A nanobody against a KaiB domain-containing protein

The starting design is a nanobody that lays its CDR3 loop along a strand of its target, a KaiB domain-containing protein from Hymenobacteraceae. All structures and outcomes here are computed predictions, untested by experiment.

Target sequence: MHVFQLYINGHSPNSIEAVDTLLKICRENLNGNYQLDIIDIQKEPDKAEEAGIIAIPTLIRIAPTPVNRIIGALNVRSRVLAGLGIPSMHK

Starting nanobody: QVQLQESGGGLVQAGGSLRLSCAASGRTFNIVEIGWFRQAPGKEREFVATVRLSSGSIVYADFVKGRFTLSRDNAKNMVYLQMNSLKPEDTAVYYCGALYIRRSDKTIRYQTYWGQGTQVTVSS

Folding the sequences together gives this model.
């Protein structure tokens, strides 16, 4: 099972788009076998600092190991697929 | 706290049709997407079709190619999958899956809840 944390700014258009894109990718490529936590940096500034969040949006894959990060451009499907380790070019 | 119950599976000859139903009950207003997934023997579960409840937007997997139609009845919290032109490779357990959103003061969690599944068997 895949476990993700997505750090966003809840009012940003880029953050809204990132959530929508990620949910579509997870449905199509992980077949519903995932958990996604959305963390708003305005509501959870200490958690964002602890995680070393330097840009919004940032996606962290907690599981499967190793832990992986995708920073920015989460509205770009190919970057998200590559960061998740899903071979997009062979489909 | 959401319950999903599928029905409508069975044995059908190739070229035939079946209609699957999924009844959602419990805390259904937290469902943001609902639809169908399937698992063939020895394979991983795969996406078939879903609808985003806020917009009514429907997405189908590429292999569907117009053979299946997803529809819903909002008043009854029912989702249907009309399957036409069935092939032996469509043989699988079909699961209703609902993407549930849980909101707290600090986080928003997305997680899929699953029904028990209904067997669809397509003979040649």
């Amino acid at each position: 099972m895949h476990v993700f944390q997505l750090y966003i700014n809840g009012h940003s258009p880029n953050s809204i788009e990132a959530v929508d894109t990620l949910l579509k990718i997870c449905r199509e490529n992980l077949n519903g076998n995932y958990q996604l936590d959305i963390i708003d940096i305005q509501k959870e500034p200490d958690k964002a600092e602890e995680a070393g969040i330097i840009a919004i949006p940032t996606l962290i894959r907690i599981a499967p190991t190793p832990v992986n990060r995708i920073i920015g451009a989460l509205n770009v499907r190919s970057r998200v697929l590559a960061g998740l380790g899903i071979p997009s070019m062979h489909k | 706290q959401v319950q999903l119950q599928e029905s409508g599976g069975g044995l059908v000859q190739a070229g035939g049709s079946l209609r699957l139903s999924c009844a959602a009950s419990g805390r259904t207003f937290n469902i943001v997407e609902i639809g169908w997934f399937r698992q063939a023997p020895g394979k991983e579960r795969e996406f078939v079709a879903t609808v985003r409840l806020s917009s009514g937007s429907i997405v189908y997997a590429d292999f569907v190619k117009g053979r299946f139609t997803l529809s819903r009845d909002n008043a009854k919290n029912m989702v249907y999958l009309q399957m036409n032109s069935l092939k032996p490779e469509d043989t699988a357990v079909y699961y209703c899956g609902a993407l549930y959103i849980r909101r707290s003061d600090k986080t928003i969690r997305y997680q899929t809840y699953w029904g028990q599944g209904t067997q669809v068997t397509v003979s040649s």

Numbering is sequential along each chain and follows no antibody scheme. In CDR3, Ile108 and Tyr110 form backbone hydrogen bonds with target Ile38 and Leu36, and Arg109 makes a salt bridge with target Asp37. The nanobody's Glu33, Phe47 and Thr50 meet Arg27 on a target helix, while framework residues Phe37, Arg45 and Trp114 engage a target loop at Asn31 and Gly32. Each mutant is made from, and compared with, the best design so far, called the reference.

1. Valine 59 to isoleucine, with tyrosine 110 to lysine, greatly reduces predicted binding. Val59 in CDR2 only grazes the target, whereas Tyr110 rests against target Val19, Leu23, Leu36 and Ile38. The mutant cannot be placed with confidence. A charged lysine on this hydrophobic patch is the likelier cause, although the substitutions are not tested separately.

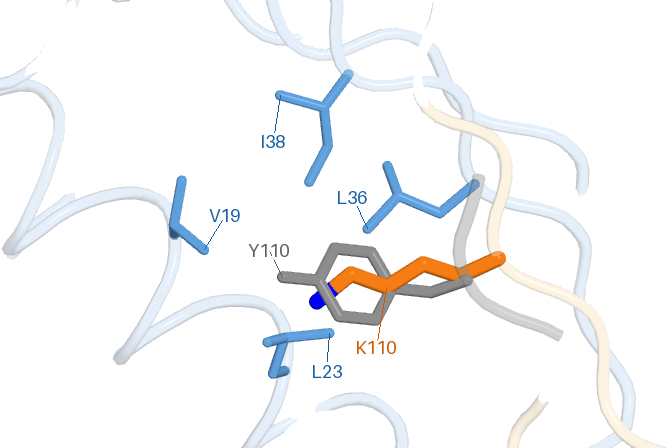
Tyrosine 110 to lysine, with the old side chain gray, the new one orange, and target Val19, Leu23, Leu36 and Ile38 blue. Dashes in these pictures mark polar contacts in a single prediction; only those that persist from model to model count as bonds in the text.

2. Arginine 109 to leucine and tyrosine 110 to asparagine give a mutant far less likely to bind, by the model. No reliable pose emerges. Leucine cannot replace the salt bridge to target Asp37, and small, polar asparagine offers the hydrophobic patch little to pack against. Either loss could matter.

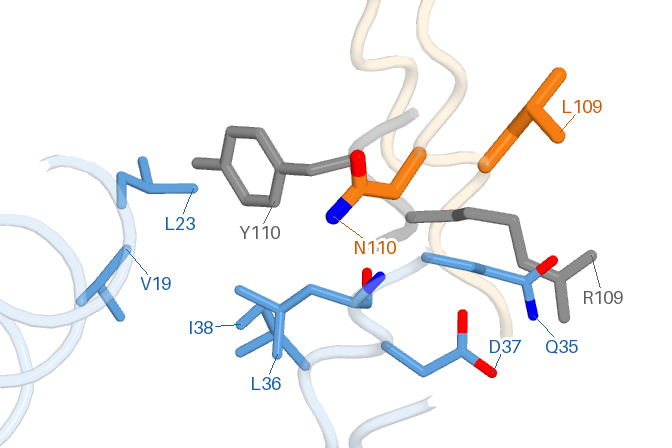
Arginine 109 to leucine and tyrosine 110 to asparagine, laid onto the reference pose near target Leu23 and Gln35 to Ile38.

3. With arginine 109 to serine and tyrosine 110 to tryptophan, predicted binding is again greatly reduced, and the pose is uncertain. Tryptophan remains aromatic but may be too large for the site. Since serine also gives up the charge that pairs with target Asp37, the ring cannot be judged alone.

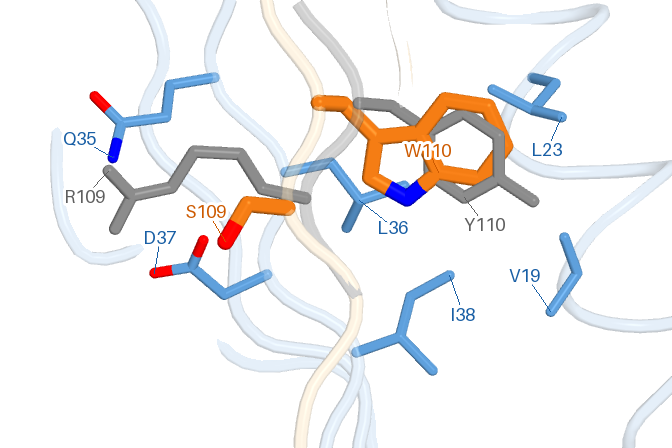
Arginine 109 to serine and tyrosine 110 to tryptophan, beside target Val19, Leu23 and Gln35 to Ile38.

4. Arginine 109 to asparagine, on its own, reduces predicted binding and leaves no dependable pose. Arginine lies against target Gln35 and reaches the carboxylate of Asp37. Asparagine is polar but shorter and neutral, which suggests that this position needs reach, positive charge or both.

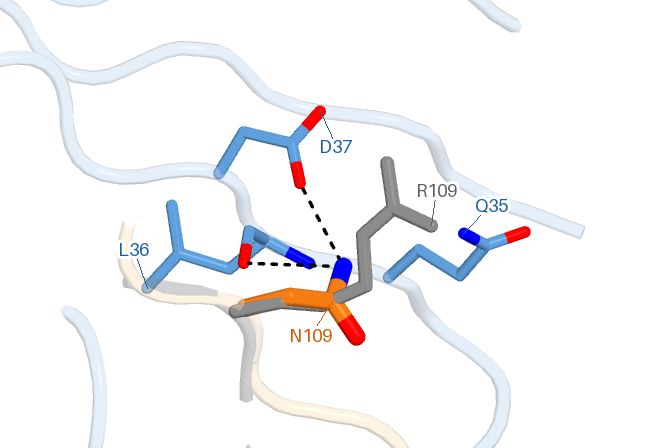
Arginine 109 to asparagine, with target Gln35, Leu36 and Asp37.

5. Threonine 107 to phenylalanine improves predicted binding, and this mutant becomes the reference. The CDR3 threonine only brushes target Ile38; the ring extends light contact to Asp37 and Ile39. Elsewhere, nanobody Trp114 gains packing against target Asn31. Broader coverage of the strand plausibly helps, though the ring's contacts are faint.

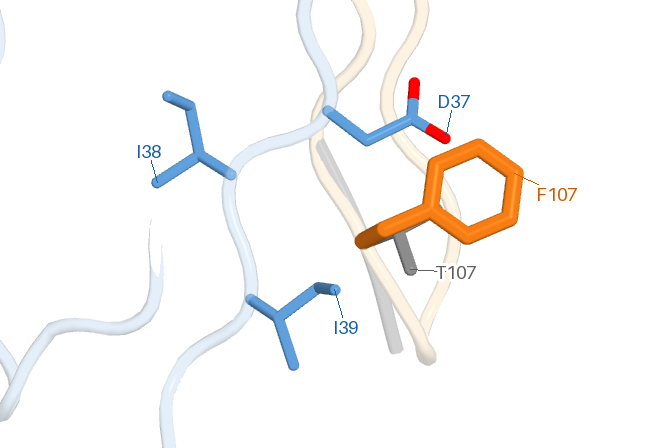
Threonine 107 to phenylalanine, with target Asp37, Ile38 and Ile39.

6. Isoleucine 34 to methionine, with glutamine 111 to threonine, makes the nanobody less likely to bind, by the model. Neither residue at position 34, in CDR1, steadily contacts the target. Thr111 packs against target Gln35, which glutamine only skimmed, but nanobody Thr112 and Trp114 lose their packing against target Gly32 and Asn31, respectively. The gain on the strand may not repay the loss at the loop.

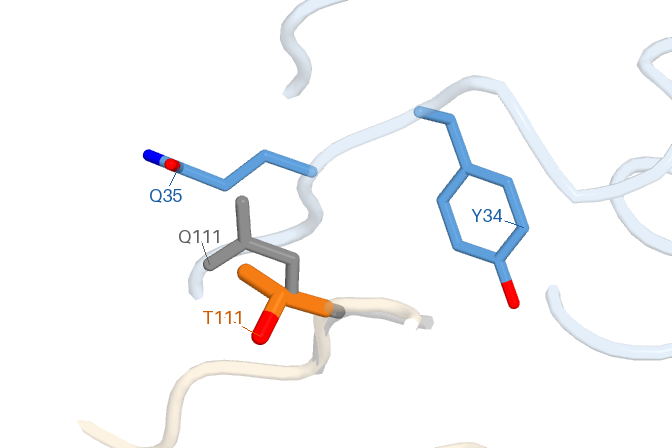
Glutamine 111 to threonine, with target Tyr34 and Gln35.

7. Isoleucine 108 to leucine and threonine 112 to serine together reduce predicted binding. Leu108 keeps the backbone hydrogen bond and packing with target Ile38, and Ser112 still packs against target Gly32 and bonds to its backbone. Both substitutions remove a beta branch, a feature that generally favors extended chains, but the contacts themselves do not explain the result.

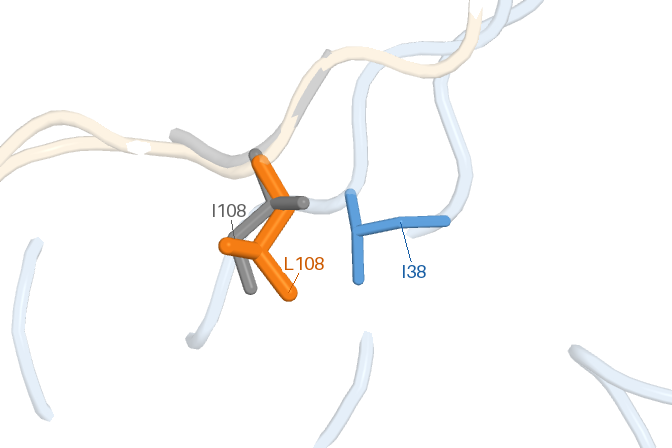
Isoleucine 108 to leucine, with target Ile38.

8. When leucine 99 to tryptophan accompanies tyrosine 110 to methionine, predicted binding is greatly reduced. Leu99 in CDR3 lightly touches target Leu23 and Tyr34, next to the patch under nanobody Tyr110. The model finds no convincing placement for the mutant. Tryptophan may crowd this corner, and flexible methionine may be a poor stand-in for a flat ring.

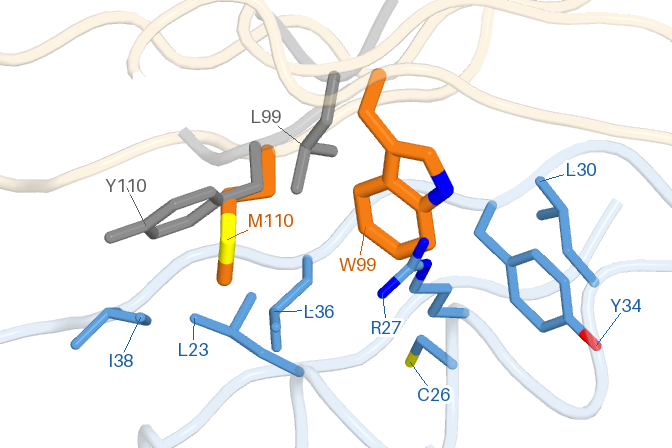
Leucine 99 to tryptophan and tyrosine 110 to methionine, among target residues including Leu23, Tyr34, Leu36 and Ile38.

9. Arginine 52 to histidine, with threonine 112 to isoleucine, reduces predicted binding. Position 52 in CDR2 gives up only a marginal contact with target Asp20. Ile112 packs against target Gly32 and Tyr34 but has no hydroxyl to bond to the Gly32 backbone, and nanobody Ile108 loses its packing against target Ile38. The missing hydrogen bond is a plausible contributor.

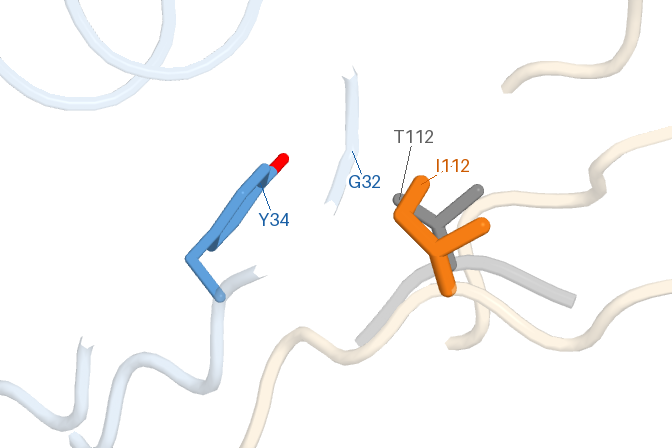
Threonine 112 to isoleucine, with target Gly32 and Tyr34.

10. Aspartate 105 to serine and phenylalanine 107 to leucine leave predicted binding essentially unchanged, so the reference stands. Asp105 grazes target Lys43 and Glu44, and serine grazes only Lys43. Leu107 packs against target Asp37, while nanobody Ile108 loses packing against target Ile38. These small shifts may cancel, and another hydrophobic residue seems tolerable at 107.

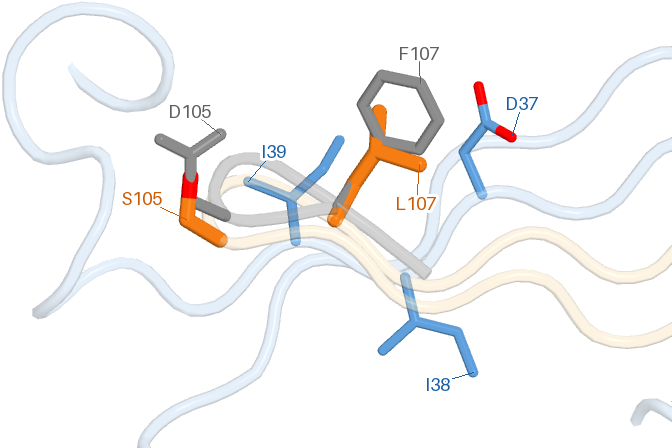
Aspartate 105 to serine and phenylalanine 107 to leucine, with target Asp37, Ile38 and Ile39.

11. The mutant carrying arginine 52 to histidine and phenylalanine 107 to glutamate is far less likely to bind, by the model, and its pose is unresolved. Glutamate would bring negative charge close to target Asp37, where the ring made light contact. Repulsion is a reasonable inference, although His52 may share the cost.

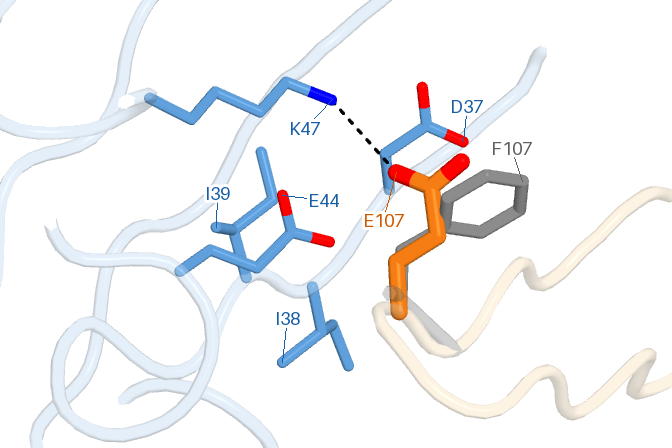
Phenylalanine 107 to glutamate, with target Asp37 to Ile39, Glu44 and Lys47.

12. Threonine 50 to tyrosine, with phenylalanine 107 to threonine, greatly reduces predicted binding and yields no trustworthy pose. Restoring Thr107 undoes the gain of mutant 5, but the larger loss here suggests a further penalty from Tyr50. Thr50 in CDR2 sits against target Arg27, where a bulky ring may not fit.

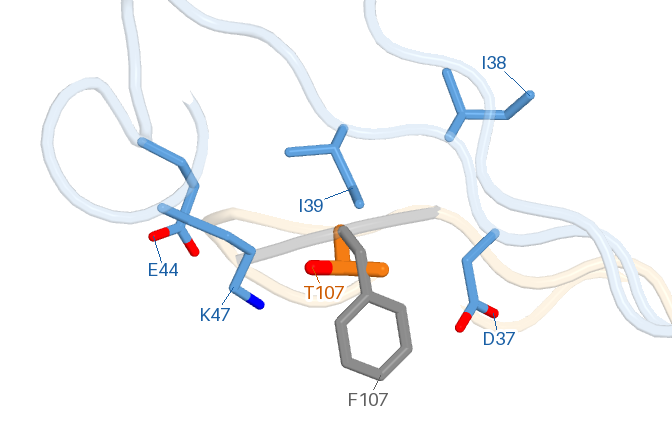
Phenylalanine 107 to threonine, with target Asp37 to Ile39, Glu44 and Lys47.

13. With lysine 106 to glycine and isoleucine 108 to glutamine, predicted binding is improved, and both substitutions pass into the reference. Lys106 packed against target Glu44; Gly106 instead forms a backbone hydrogen bond with target Asp40. Gln108 keeps the backbone bond to target Ile38 but loses the packing. Nanobody Asp105 gains a salt bridge with target Lys43 and Phe107 settles against target Ile39, while Thr50 and Trp114 lose packing against target Arg27 and Asn31. Glycine's conformational freedom may let CDR3 pair further along the strand, though its effect is not isolated.

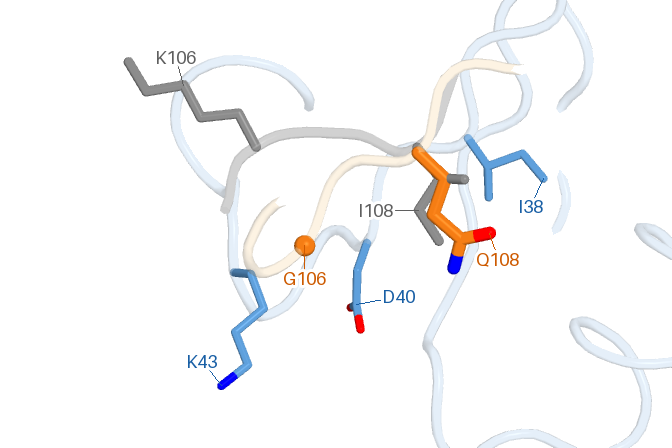
Lysine 106 to glycine and isoleucine 108 to glutamine, with the old binder laid onto the new pose near target Ile38, Asp40 and Lys43.

14. Glutamine 108 to tryptophan, with arginine 109 to lysine, greatly reduces predicted binding. Trp108 retains the backbone bond and packs against target Ile8, His11, Ile38 and Asp40. Lys109 keeps the salt bridge to target Asp37 but loses the packing against Gln35. These contacts hardly account for so large a loss: touching more of the target does not guarantee a better prediction.

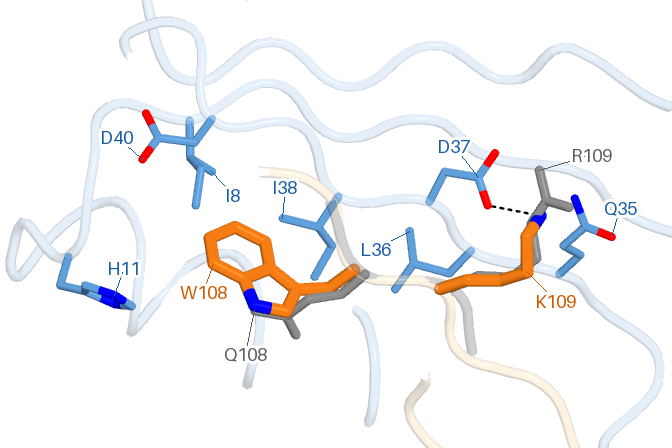
Glutamine 108 to tryptophan and arginine 109 to lysine, with target Ile8, His11, Gln35 to Ile38 and Asp40.

15. Leucine 99 to alanine and aspartate 105 to tyrosine make the nanobody more likely to bind, by the model, and give a new reference. Ala99 only brushes target Tyr34, against which leucine had come to pack. Tyr105 keeps the packing against target Lys43 without the salt bridge. Nanobody Phe47 and Thr50 gain packing against target Glu28 and Arg27, while Thr112 loses it at target Gly32. A smaller residue at 99 may let the nanobody settle against the helix, but either substitution could be responsible.

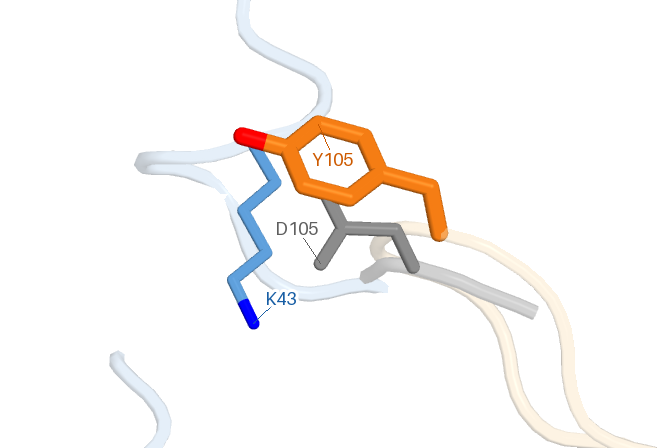
Aspartate 105 to tyrosine, with target Lys43.

16. Arginine 52 to glycine, with arginine 109 to proline, greatly reduces predicted binding, and no clear pose remains. Removing Arg52 should relieve a like-charge approach to target Arg27. Proline, however, forfeits the arginine's contacts with target Gln35 and Asp37 and may distort the paired backbone, probably outweighing any relief.

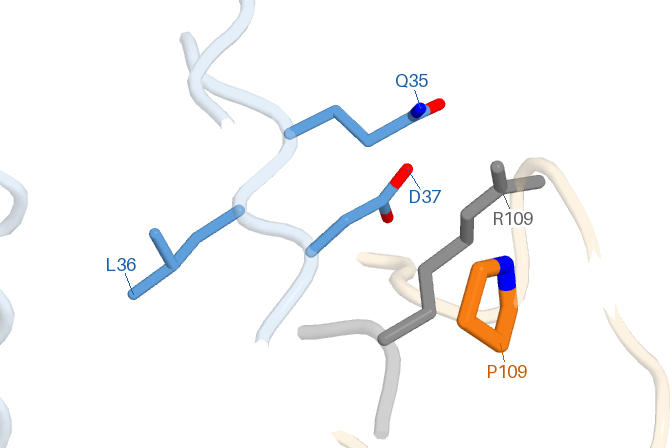
Arginine 109 to proline, laid onto the reference pose near target Gln35, Leu36 and Asp37.

The best design is mutant 15, which differs from the start in carrying Ala99, Tyr105, Gly106, Phe107 and Gln108. Its predicted binding is greatly improved over the starting design, and its interface is modelled with confidence.

Final nanobody: QVQLQESGGGLVQAGGSLRLSCAASGRTFNIVEIGWFRQAPGKEREFVATVRLSSGSIVYADFVKGRFTLSRDNAKNMVYLQMNSLKPEDTAVYYCGAAYIRRSYGFQRYQTYWGQGTQVTVSS

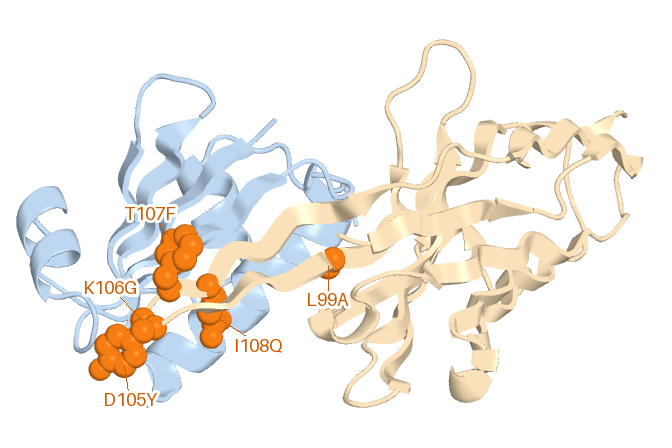
The final complex, with the target pale blue, the nanobody pale orange and the side chains that differ from the start as orange spheres.

The predictions favor a binder that pairs its backbone with the target strand, through positions 106, 108 and 110 opposite target Asp40, Ile38 and Leu36. Single substitutions support arginine at 109, facing target Gln35 and Asp37, and phenylalanine at 107. Paired substitutions point, less directly, to tyrosine at 110 on the hydrophobic patch, threonine at 112 for the target Gly32 backbone, Gly106 together with Gln108, and Ala99 together with Tyr105. Around this core, the nanobody's Glu33, Phe47 and compact Thr50 hold target Arg27, and its framework covers target Asn31 and Gly32.

The model disfavors every tested mutant that replaces Arg109 or Tyr110. Negative charge at 107 and large rings at 50, 99 or 108 also look best avoided, although each appears only alongside another substitution.